User: The target is a bacterial mRNA interferase: MTLRIDHGALLVADLSPRRGTEAGKLRPVVVLQTDLLNRTGHPSTWVVPCTTRLTGESLLRVCLPAGSAGNDRECEVMIDQSRAVDNRRLRRRLGQLPPALLREVKEKIRRLGDL

The starting nanobody, numbered sequentially, is: QVQLQESGGGLVQPGGSLRLSCAASGFTFSDHIMYWVRQAPEKGLEWVSTITEDGSSKYYKDSVKGRFTVSRDNAKNTLYLQMNSLKPEDAAQYYCARRNYEQPGSYYRGQGTQVTVSS

A model of the two together, with the target as the first chain:
Amino acid sequence: MTLRIDHGALLVADLSPRRGTEAGKLRPVVVLQTDLLNRTGHPSTWVVPCTTRLTGESLLRVCLPAGSAGNDRECEVMIDQSRAVDNRRLRRRLGQLPPALLREVKEKIRRLGDL
Amino acid sequence: QVQLQESGGGLVQPGGSLRLSCAASGFTFSDHIMYWVRQAPEKGLEWVSTITEDGSSKYYKDSVKGRFTVSRDNAKNTLYLQMNSLKPEDAAQYYCARRNYEQPGSYYRGQGTQVTVSS
């Protein structure tokens, strides 16, 4: 099946450069990109990566409790690490952020950009 | 000092039920997301269930959905796991857990309570 890229989805992405036959580093990412663009087949996606290196910091992090978005482990969305990635780096869908958590991610992204 | 004490485990037949309890002290219980995790012999810890601070959201590992129900009573500082339709693969030591902000990536947990499912 074709990977479905939706605003607020949690996907697995390969964010490390490949070297020879070595697999890259896989990391959960939240899709921030609007569905207006996602539905066009645009070849890159604006995402926000997550980490299991938990800090408890609230300004630049949003906690995703285990199970909340299809993640098996508690993780933190790293607000200051947003980036565009080539769609070929997106591997599979884990789930969807609950509306409240997605709003928190968007609010912190908005604040980071002084918007 | 964070303290968690699990109880309510025991021996049941397949299809049986158990209710686990976790008594919490040494921290403001209602400020924290709580987890149930389990460990079978010679296996790593496995996440089972999550409940948010006020109990408004609950999440489950797919293999226990529909059979297990997590709940909390913040007035009594107690976390619960109702386990129905138990299967042999559910046999494990069960722990309640809380995130350890002082040591990122680690969790506080109690000594656990044993669940055994046998025919």
């Amino acid at each position: 099946m074709t990977l479905r890229i939706d605003h607020g989805a949690l996907l697995v992405a390969d964010l490390s450069p490949r070297r020879g036959t070595e697999a890259g580093k896989l990391r959960p990412v939240v899709v921030l990109q609007t569905d207006l663009l996602n539905r066009t087949g645009h070849p890159s996606t604006w995402v926000v990566p997550c980490t299991t290196r938990l800090t408890g910091e609230s300004l630049l992090r949003v906690c995703l409790p285990a199970g909340s978005a299809g993640n098996d482990r508690e993780c933190e969305v790293m607000i200051d690490q947003s980036r565009a990635v080539d769609n070929r780096r997106l591997r599979r869908r884990l789930g969807q952020l609950p509306p409240a958590l997605l709003r928190e991610v968007k609010e912190k992204i908005r604040r980071l950009g002084d918007l | 000092q964070v303290q968690l004490q699990e109880s309510g485990g025991g021996l049941v037949q397949p299809g049986g039920s158990l209710r686990l309890s976790c008594a919490a002290s040494g921290f403001t219980f209602s400020d924290h997301i709580m987890y149930w995790v389990r460990q079978a012999p010679e296996k790593g810890l496995e996440w089972v269930s999550t409940i948010t601070e006020d109990g408004s959201s609950k999440y489950y590992k797919d293999s226990v959905k529909g059979r297990f129900t997590v709940s909390r009573d913040n007035a009594k500082n107690t976390l619960y796991l109702q386990m129905n339709s138990l299967k042999p693969e559910d046999a494990a030591q069960y722990y309640c857990a809380r995130r350890n902000y002082e040591q990122p990536g680690s969790y506080y947990r109690g000594q656990g309570t044993q669940v055994t499912v046998s025919s």

Reply: All structures and binding changes described here are computational predictions, not observations.

User: What does S57A/K58T/R99S do to the binder?

Reply: In CDR3, R99 lies against target L54 and E74 and forms salt bridges with E74 and E76; S57 and K58 in CDR2 make no steady contact. The variant ranks worse. It has no reliable pose, so the cost of each edit is unclear.

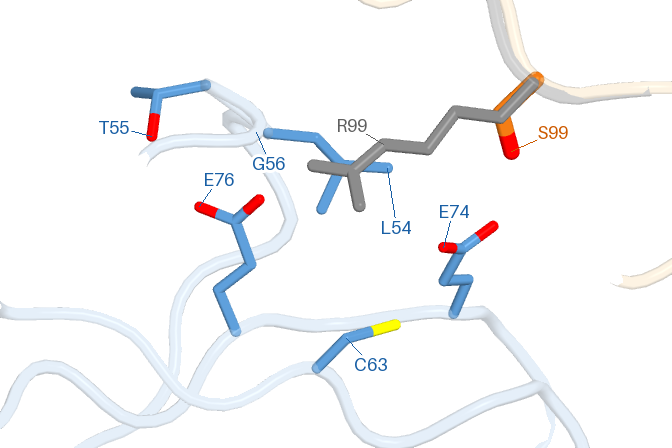
R99S overlaid on the starting pose near target L54, E74 and E76, with the old side chain gray, the new orange and target residues blue. Dashes in these pictures mark polar contacts in a single prediction; only those that persist from model to model count as bonds in the text.

User: What about S57A/R99D/P104G?

Reply: Alongside S57 and the salt-bridging R99, this replaces CDR3's P104, which rests on target L54. It comes out far behind in the prediction. Its contacts are uncertain, but aspartate may be repelled by target E74 and E76.

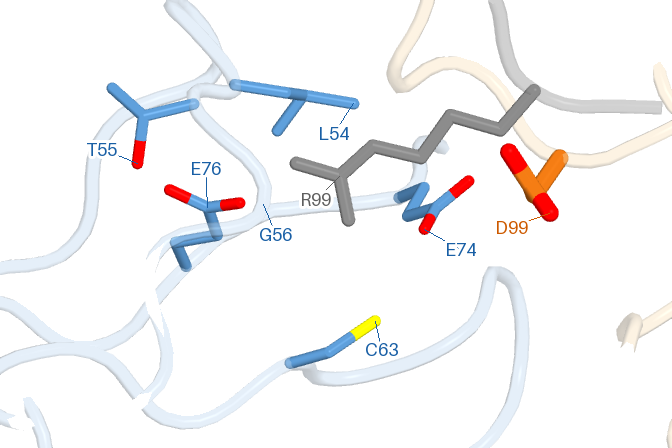
R99D on the starting pose, beside target E74 and E76.

User: And I33L/R99H/Y107F?

Reply: I33 in CDR1 touches target P65, while R99 and its CDR3 neighbor Y107 both bond to target E74. The modelled interface deteriorates sharply, leaving no dependable placement. Phenylalanine lacks tyrosine's hydrogen-bonding hydroxyl, though that need not be the cause.

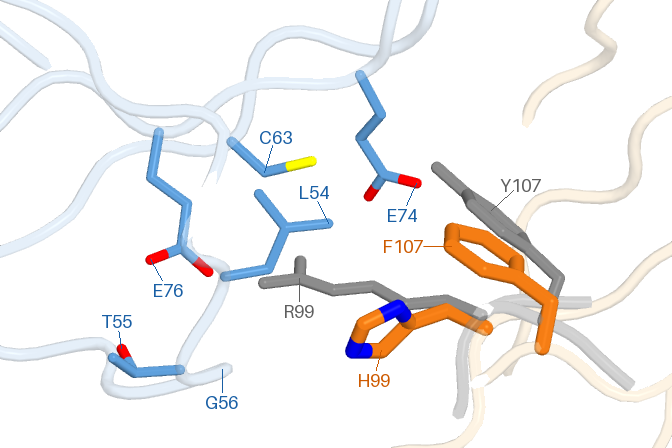
R99H/Y107F on the starting pose, near target L54 and E74.

User: How does D31S/R99D/P104G fare?

Reply: D31 in CDR1 has no stable partner, whereas R99 and P104 both meet target L54. This ranks far worse. No clear pose emerges, and placing aspartate beside the target's glutamates is again a plausible problem.

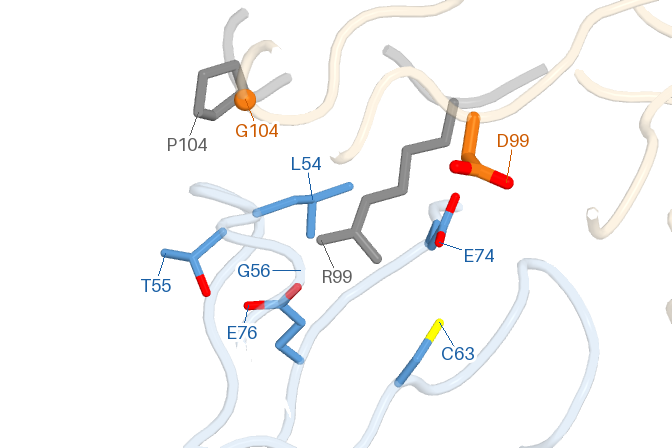
R99D/P104G on the starting pose, with target L54, E74 and E76.

User: What happens with Y59E/R99Y/G105L?

Reply: Y59 in CDR2 covers target G67 and S68, R99 pairs with the glutamates, and CDR3's G105 grazes target T52 and L54. The variant falls far behind in the prediction and cannot be placed reliably. Glutamate may substitute poorly for a ring lying against a loop.

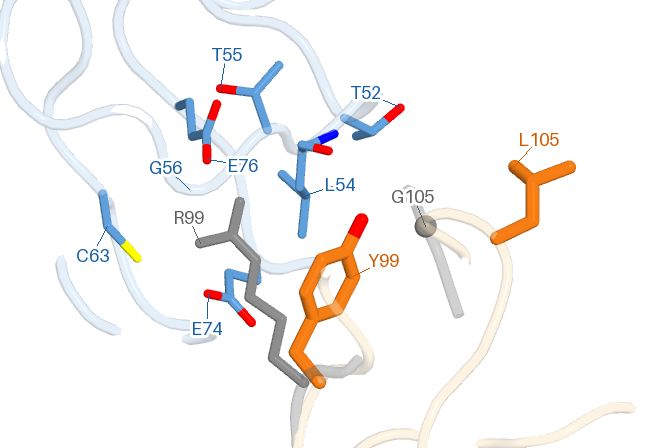
R99Y/G105L on the starting pose, near target T52, L54 and E74.

User: And I33L/R99L/P104D?

Reply: I33 contacts target P65, and R99 and P104 share target L54. The modelled interface deteriorates greatly. New contacts are unresolved, but removing a positive charge and adding a negative one may be unfavorable near an acidic patch.

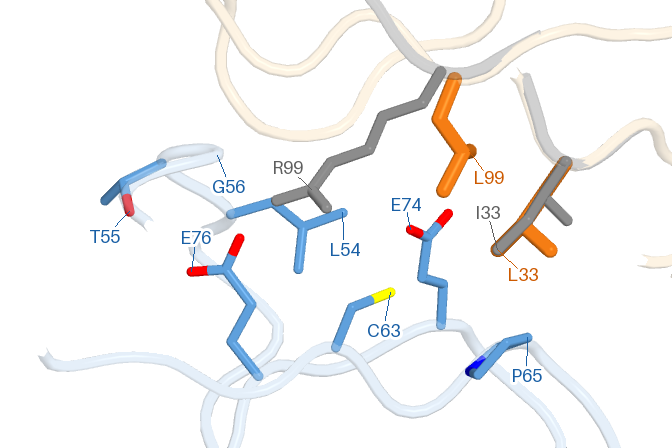
R99L/I33L on the starting pose, with target P65, E74 and E76.

User: What does I33P/Y101K/P104G give?

Reply: I33 meets target P65, while Y101 and P104 in CDR3 touch target G56 and L54, respectively. It ranks much worse, with no trustworthy pose. Proline might distort CDR1's backbone, or the ring of Y101 might be missed.

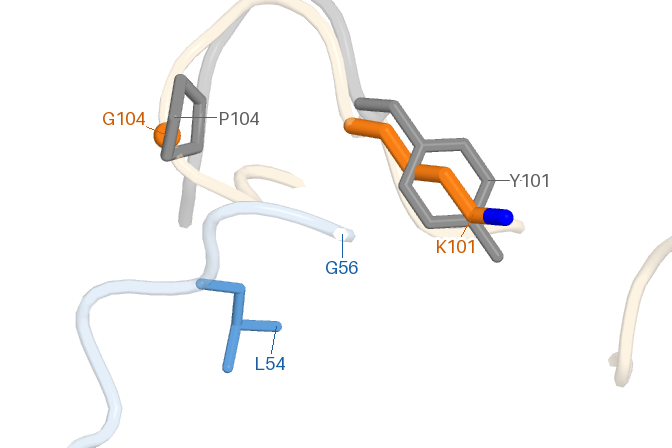
P104G/Y101K beside target L54 and G56.

User: How about Y59F/Y101L/Y107M?

Reply: These tyrosines contact target G67 and S68, G56, and E74, respectively. Replacing them puts the variant far behind in the prediction. Its geometry is uncertain; lost hydroxyls and lost aromatic surface could both contribute.

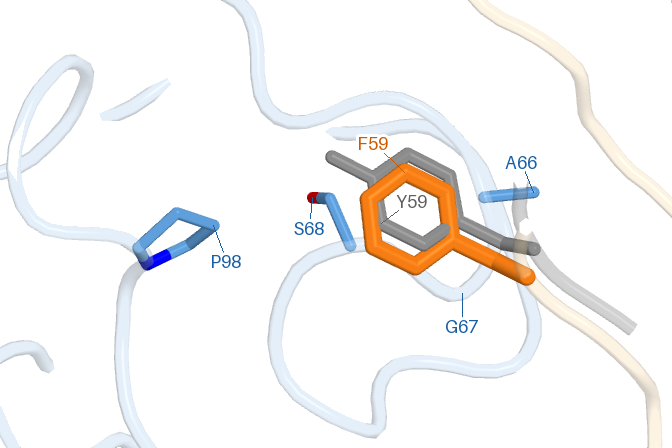
Y59F near target A66, G67 and S68.

User: And T50S/Y101R/P104L?

Reply: T50 in CDR2 hydrogen-bonds to the backbone of target A66, while Y101 and P104 lean on target G56 and L54. The modelled interface deteriorates badly and has no settled arrangement. Serine keeps a hydroxyl, so the CDR3 edits may matter more, although none is isolated.

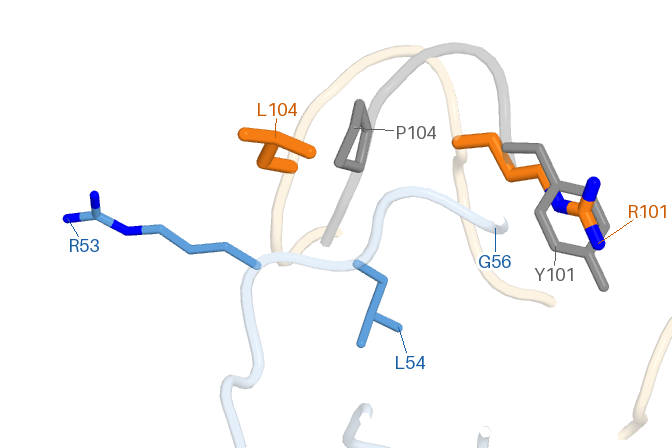
P104L/Y101R near target R53, L54 and G56.

User: What comes of Y35H/R99K/Y107D?

Reply: Y35 in CDR1 sits against target A66 and hydrogen-bonds to target E74, which R99 and Y107 also engage. This ranks far worse, without a credible pose. Lysine preserves charge, but histidine may not reach that glutamate, and aspartate may repel it.

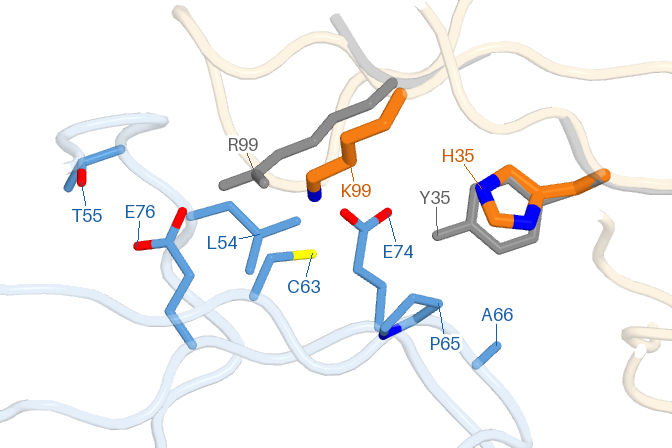
R99K/Y35H on the starting pose, with target A66, E74 and E76.

User: What about Y35K/Y59T/Y107H?

Reply: Y35 and Y107 hydrogen-bond to target E74, and Y59 lies along target G67 and S68. The variant comes out well behind in the prediction. Its contacts cannot be assigned, but the replacements probably fit these loops less well than broad tyrosine rings.

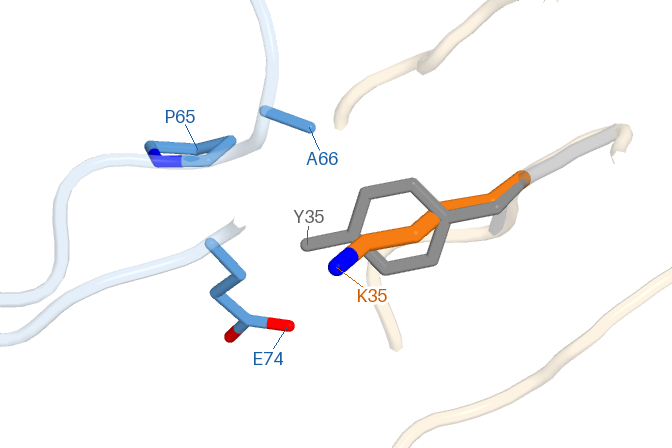
Y35K on the starting pose, beside target P65, A66 and E74.

User: And I33M/Y59Q/R99V?

Reply: I33 touches target P65, Y59 meets target G67 and S68, and R99 bridges to the glutamates. The modelled interface deteriorates heavily, with no firm placement. Flexible methionine and glutamine may pack less snugly than the residues they replace.

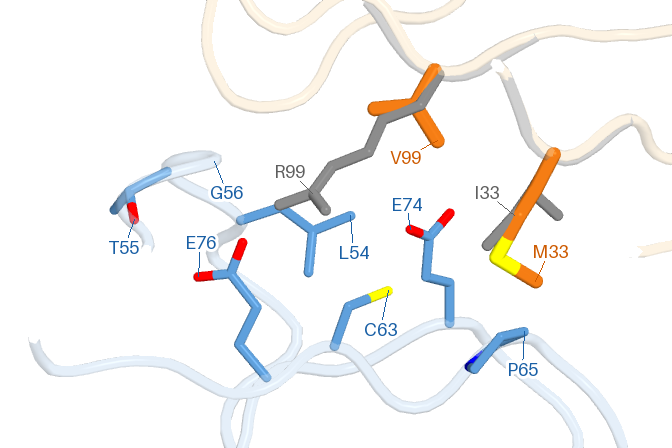
R99V/I33M on the starting pose, near target P65, E74 and E76.

User: How does Y59L/R99K/Y107N do?

Reply: Y59 rests on target G67 and S68, while R99 and Y107 converge on target E74. It ranks much worse and yields no reliable pose. Keeping a positive charge at binder position 99 is apparently insufficient when both tyrosines change.

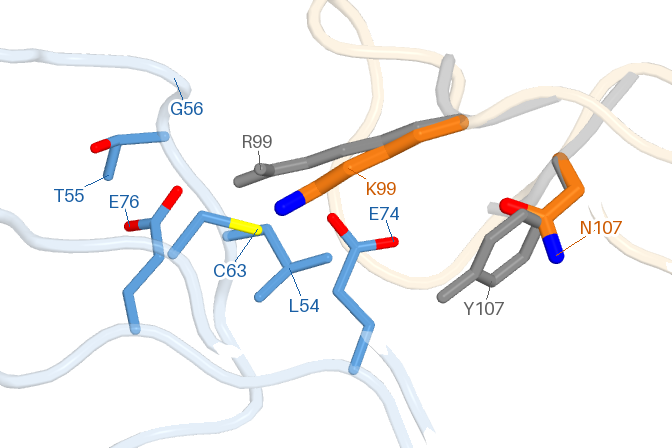
R99K/Y107N on the starting pose, with target E74 and E76.

User: What about T50V/Y59S/R99Y?

Reply: T50 bonds to target A66, Y59 covers the next two target residues, and R99 reaches the glutamates. The prediction puts this far behind. The pose is doubtful, but valine cannot make threonine's hydrogen bond and serine offers little packing surface, so either may contribute.

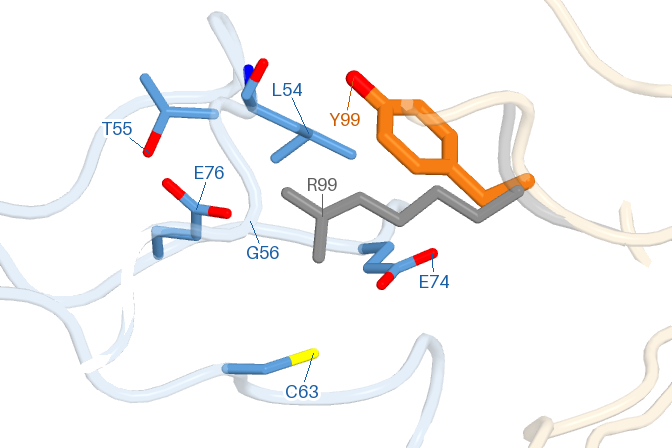
R99Y on the starting pose, near target L54, E74 and E76.

User: And H32Y/E53Q/R99S?

Reply: H32 in CDR1 and E53 in CDR2 have no steady target contact; R99 touches target L54 and salt-bridges to E74 and E76. The variant ranks far better and becomes the best design so far.

S99 hydrogen-bonds to target E74, Y101 gains packing against target L54 and T55, and P104 shifts from target L54 to R53. Y107 loses its bond to target E74. A small serine may let CDR3 settle differently, making the salt bridges dispensable. Yet R99S also appeared in a losing variant, so its companions seem to matter. Y32 and Q53 make no lasting contacts that would explain their role, though E53Q removes a negative charge.

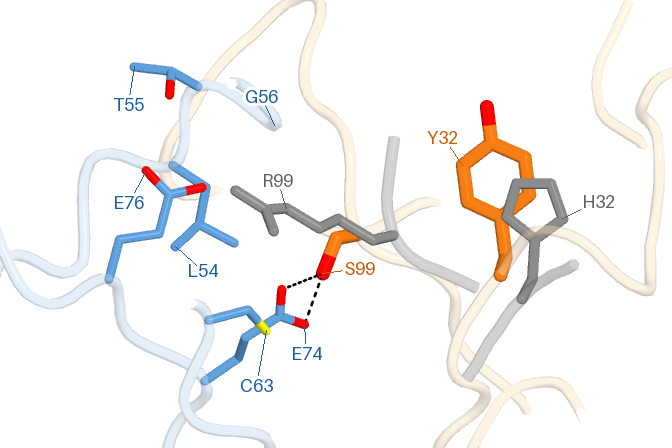
R99S/H32Y with target L54, T55, E74 and E76.

User: Building on that design, what does Y35R/P104V/G105M do?

Reply: Y35 contacts target A66 and E74, P104 rests on target R53, and G105 brushes target T52 and R73. The modelled interface deteriorates sharply, leaving no convincing pose. Arginine could complement glutamate's charge, but may not reproduce tyrosine's fit.

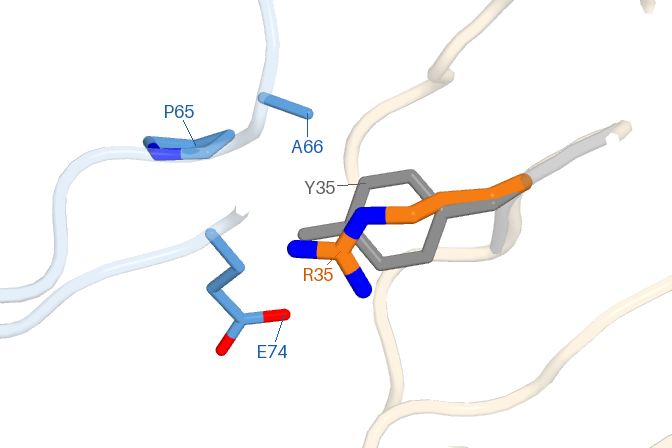
Y35R on the earlier design's pose, near target A66 and E74.

User: How about Y59W/P104D/G105L?

Reply: Y59 lies on target G67 and S68, P104 meets target R53, and G105 skims target T52 and R73. This ranks about level with the best design so far, which is retained. W59 keeps the tyrosine's contacts and adds target P65, L105 packs against target T52, and D104 only grazes target R53. Gains and losses may cancel, and another large aromatic seems tolerated at binder position 59.

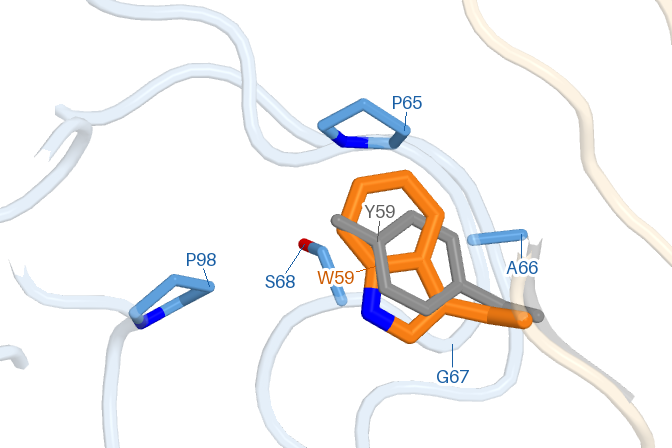
Y59W beside target P65, G67 and S68.

User: And Y35M/Y59H/S99R?

Reply: Y35 and S99 hydrogen-bond to target E74, and Y59 covers target G67 and S68. The variant comes out far behind in the prediction, with its placement unresolved. Methionine lacks tyrosine's hydroxyl, and the restored arginine might crowd CDR3.

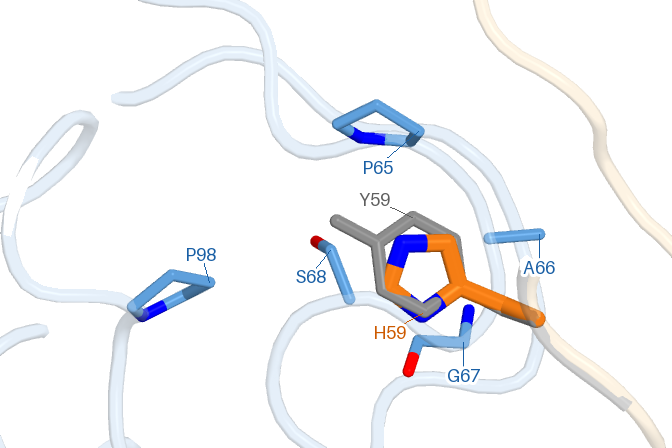
Y59H on the earlier design's pose, near target G67 and S68.

User: What does D31S/S57A/P104G do?

Reply: D31 and S57 have no consistent partners, while P104 leans on target R53. The modelled interface improves greatly over the best design so far, and these edits are kept.

G104 makes a backbone-to-backbone hydrogen bond with target L54, and Y101 gains packing against target E74; S31 and A57 make no steady contact. Unlike proline, glycine has a backbone NH and bends freely, which may allow the new bond. No edit is isolated, however, and P104G also appeared in losing variants of the starting design, so any benefit probably depends on its surroundings.

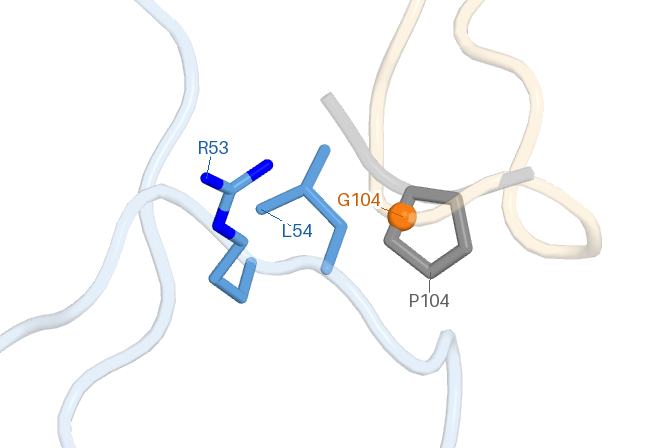
P104G beside target R53 and L54.

User: Which design is best overall?

Reply: The one carrying D31S/H32Y/E53Q/S57A/R99S/P104G, which ranks far better than the start and has a confidently predicted interface.

Its sequence is: QVQLQESGGGLVQPGGSLRLSCAASGFTFSSYIMYWVRQAPEKGLEWVSTITQDGSAKYYKDSVKGRFTVSRDNAKNTLYLQMNSLKPEDAAQYYCARSNYEQGGSYYRGQGTQVTVSS

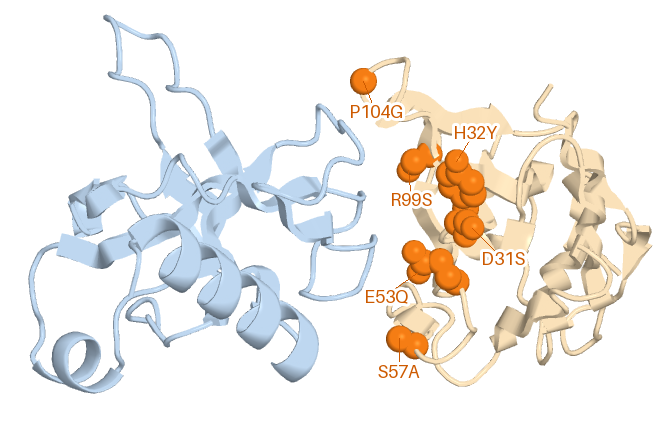
The final complex, with the target pale blue, the binder pale orange and side chains that differ from the start as orange spheres.

User: What does this target want from a binder?

Reply: The predictions favor neutral hydroxyl groups around target E74, supplied by binder Y35, S99 and Y101, with Y101 also covering target L54, T55 and G56. Along the target loop from P65 to S68, they favor hydrophobic I33, a hydrogen-bonding T50, framework W47 and a large aromatic at binder position 59. In CDR3, they favor backbone hydrogen bonds from flexible G104 and G105 to target L54 and R73, respectively.

They disfavor variants that replace Y35 or Y101, shrink Y59, or put aspartate at binder position 99, and salt bridges appear unnecessary. Because the edits came in groups, these preferences are firmer for combinations than for single residues.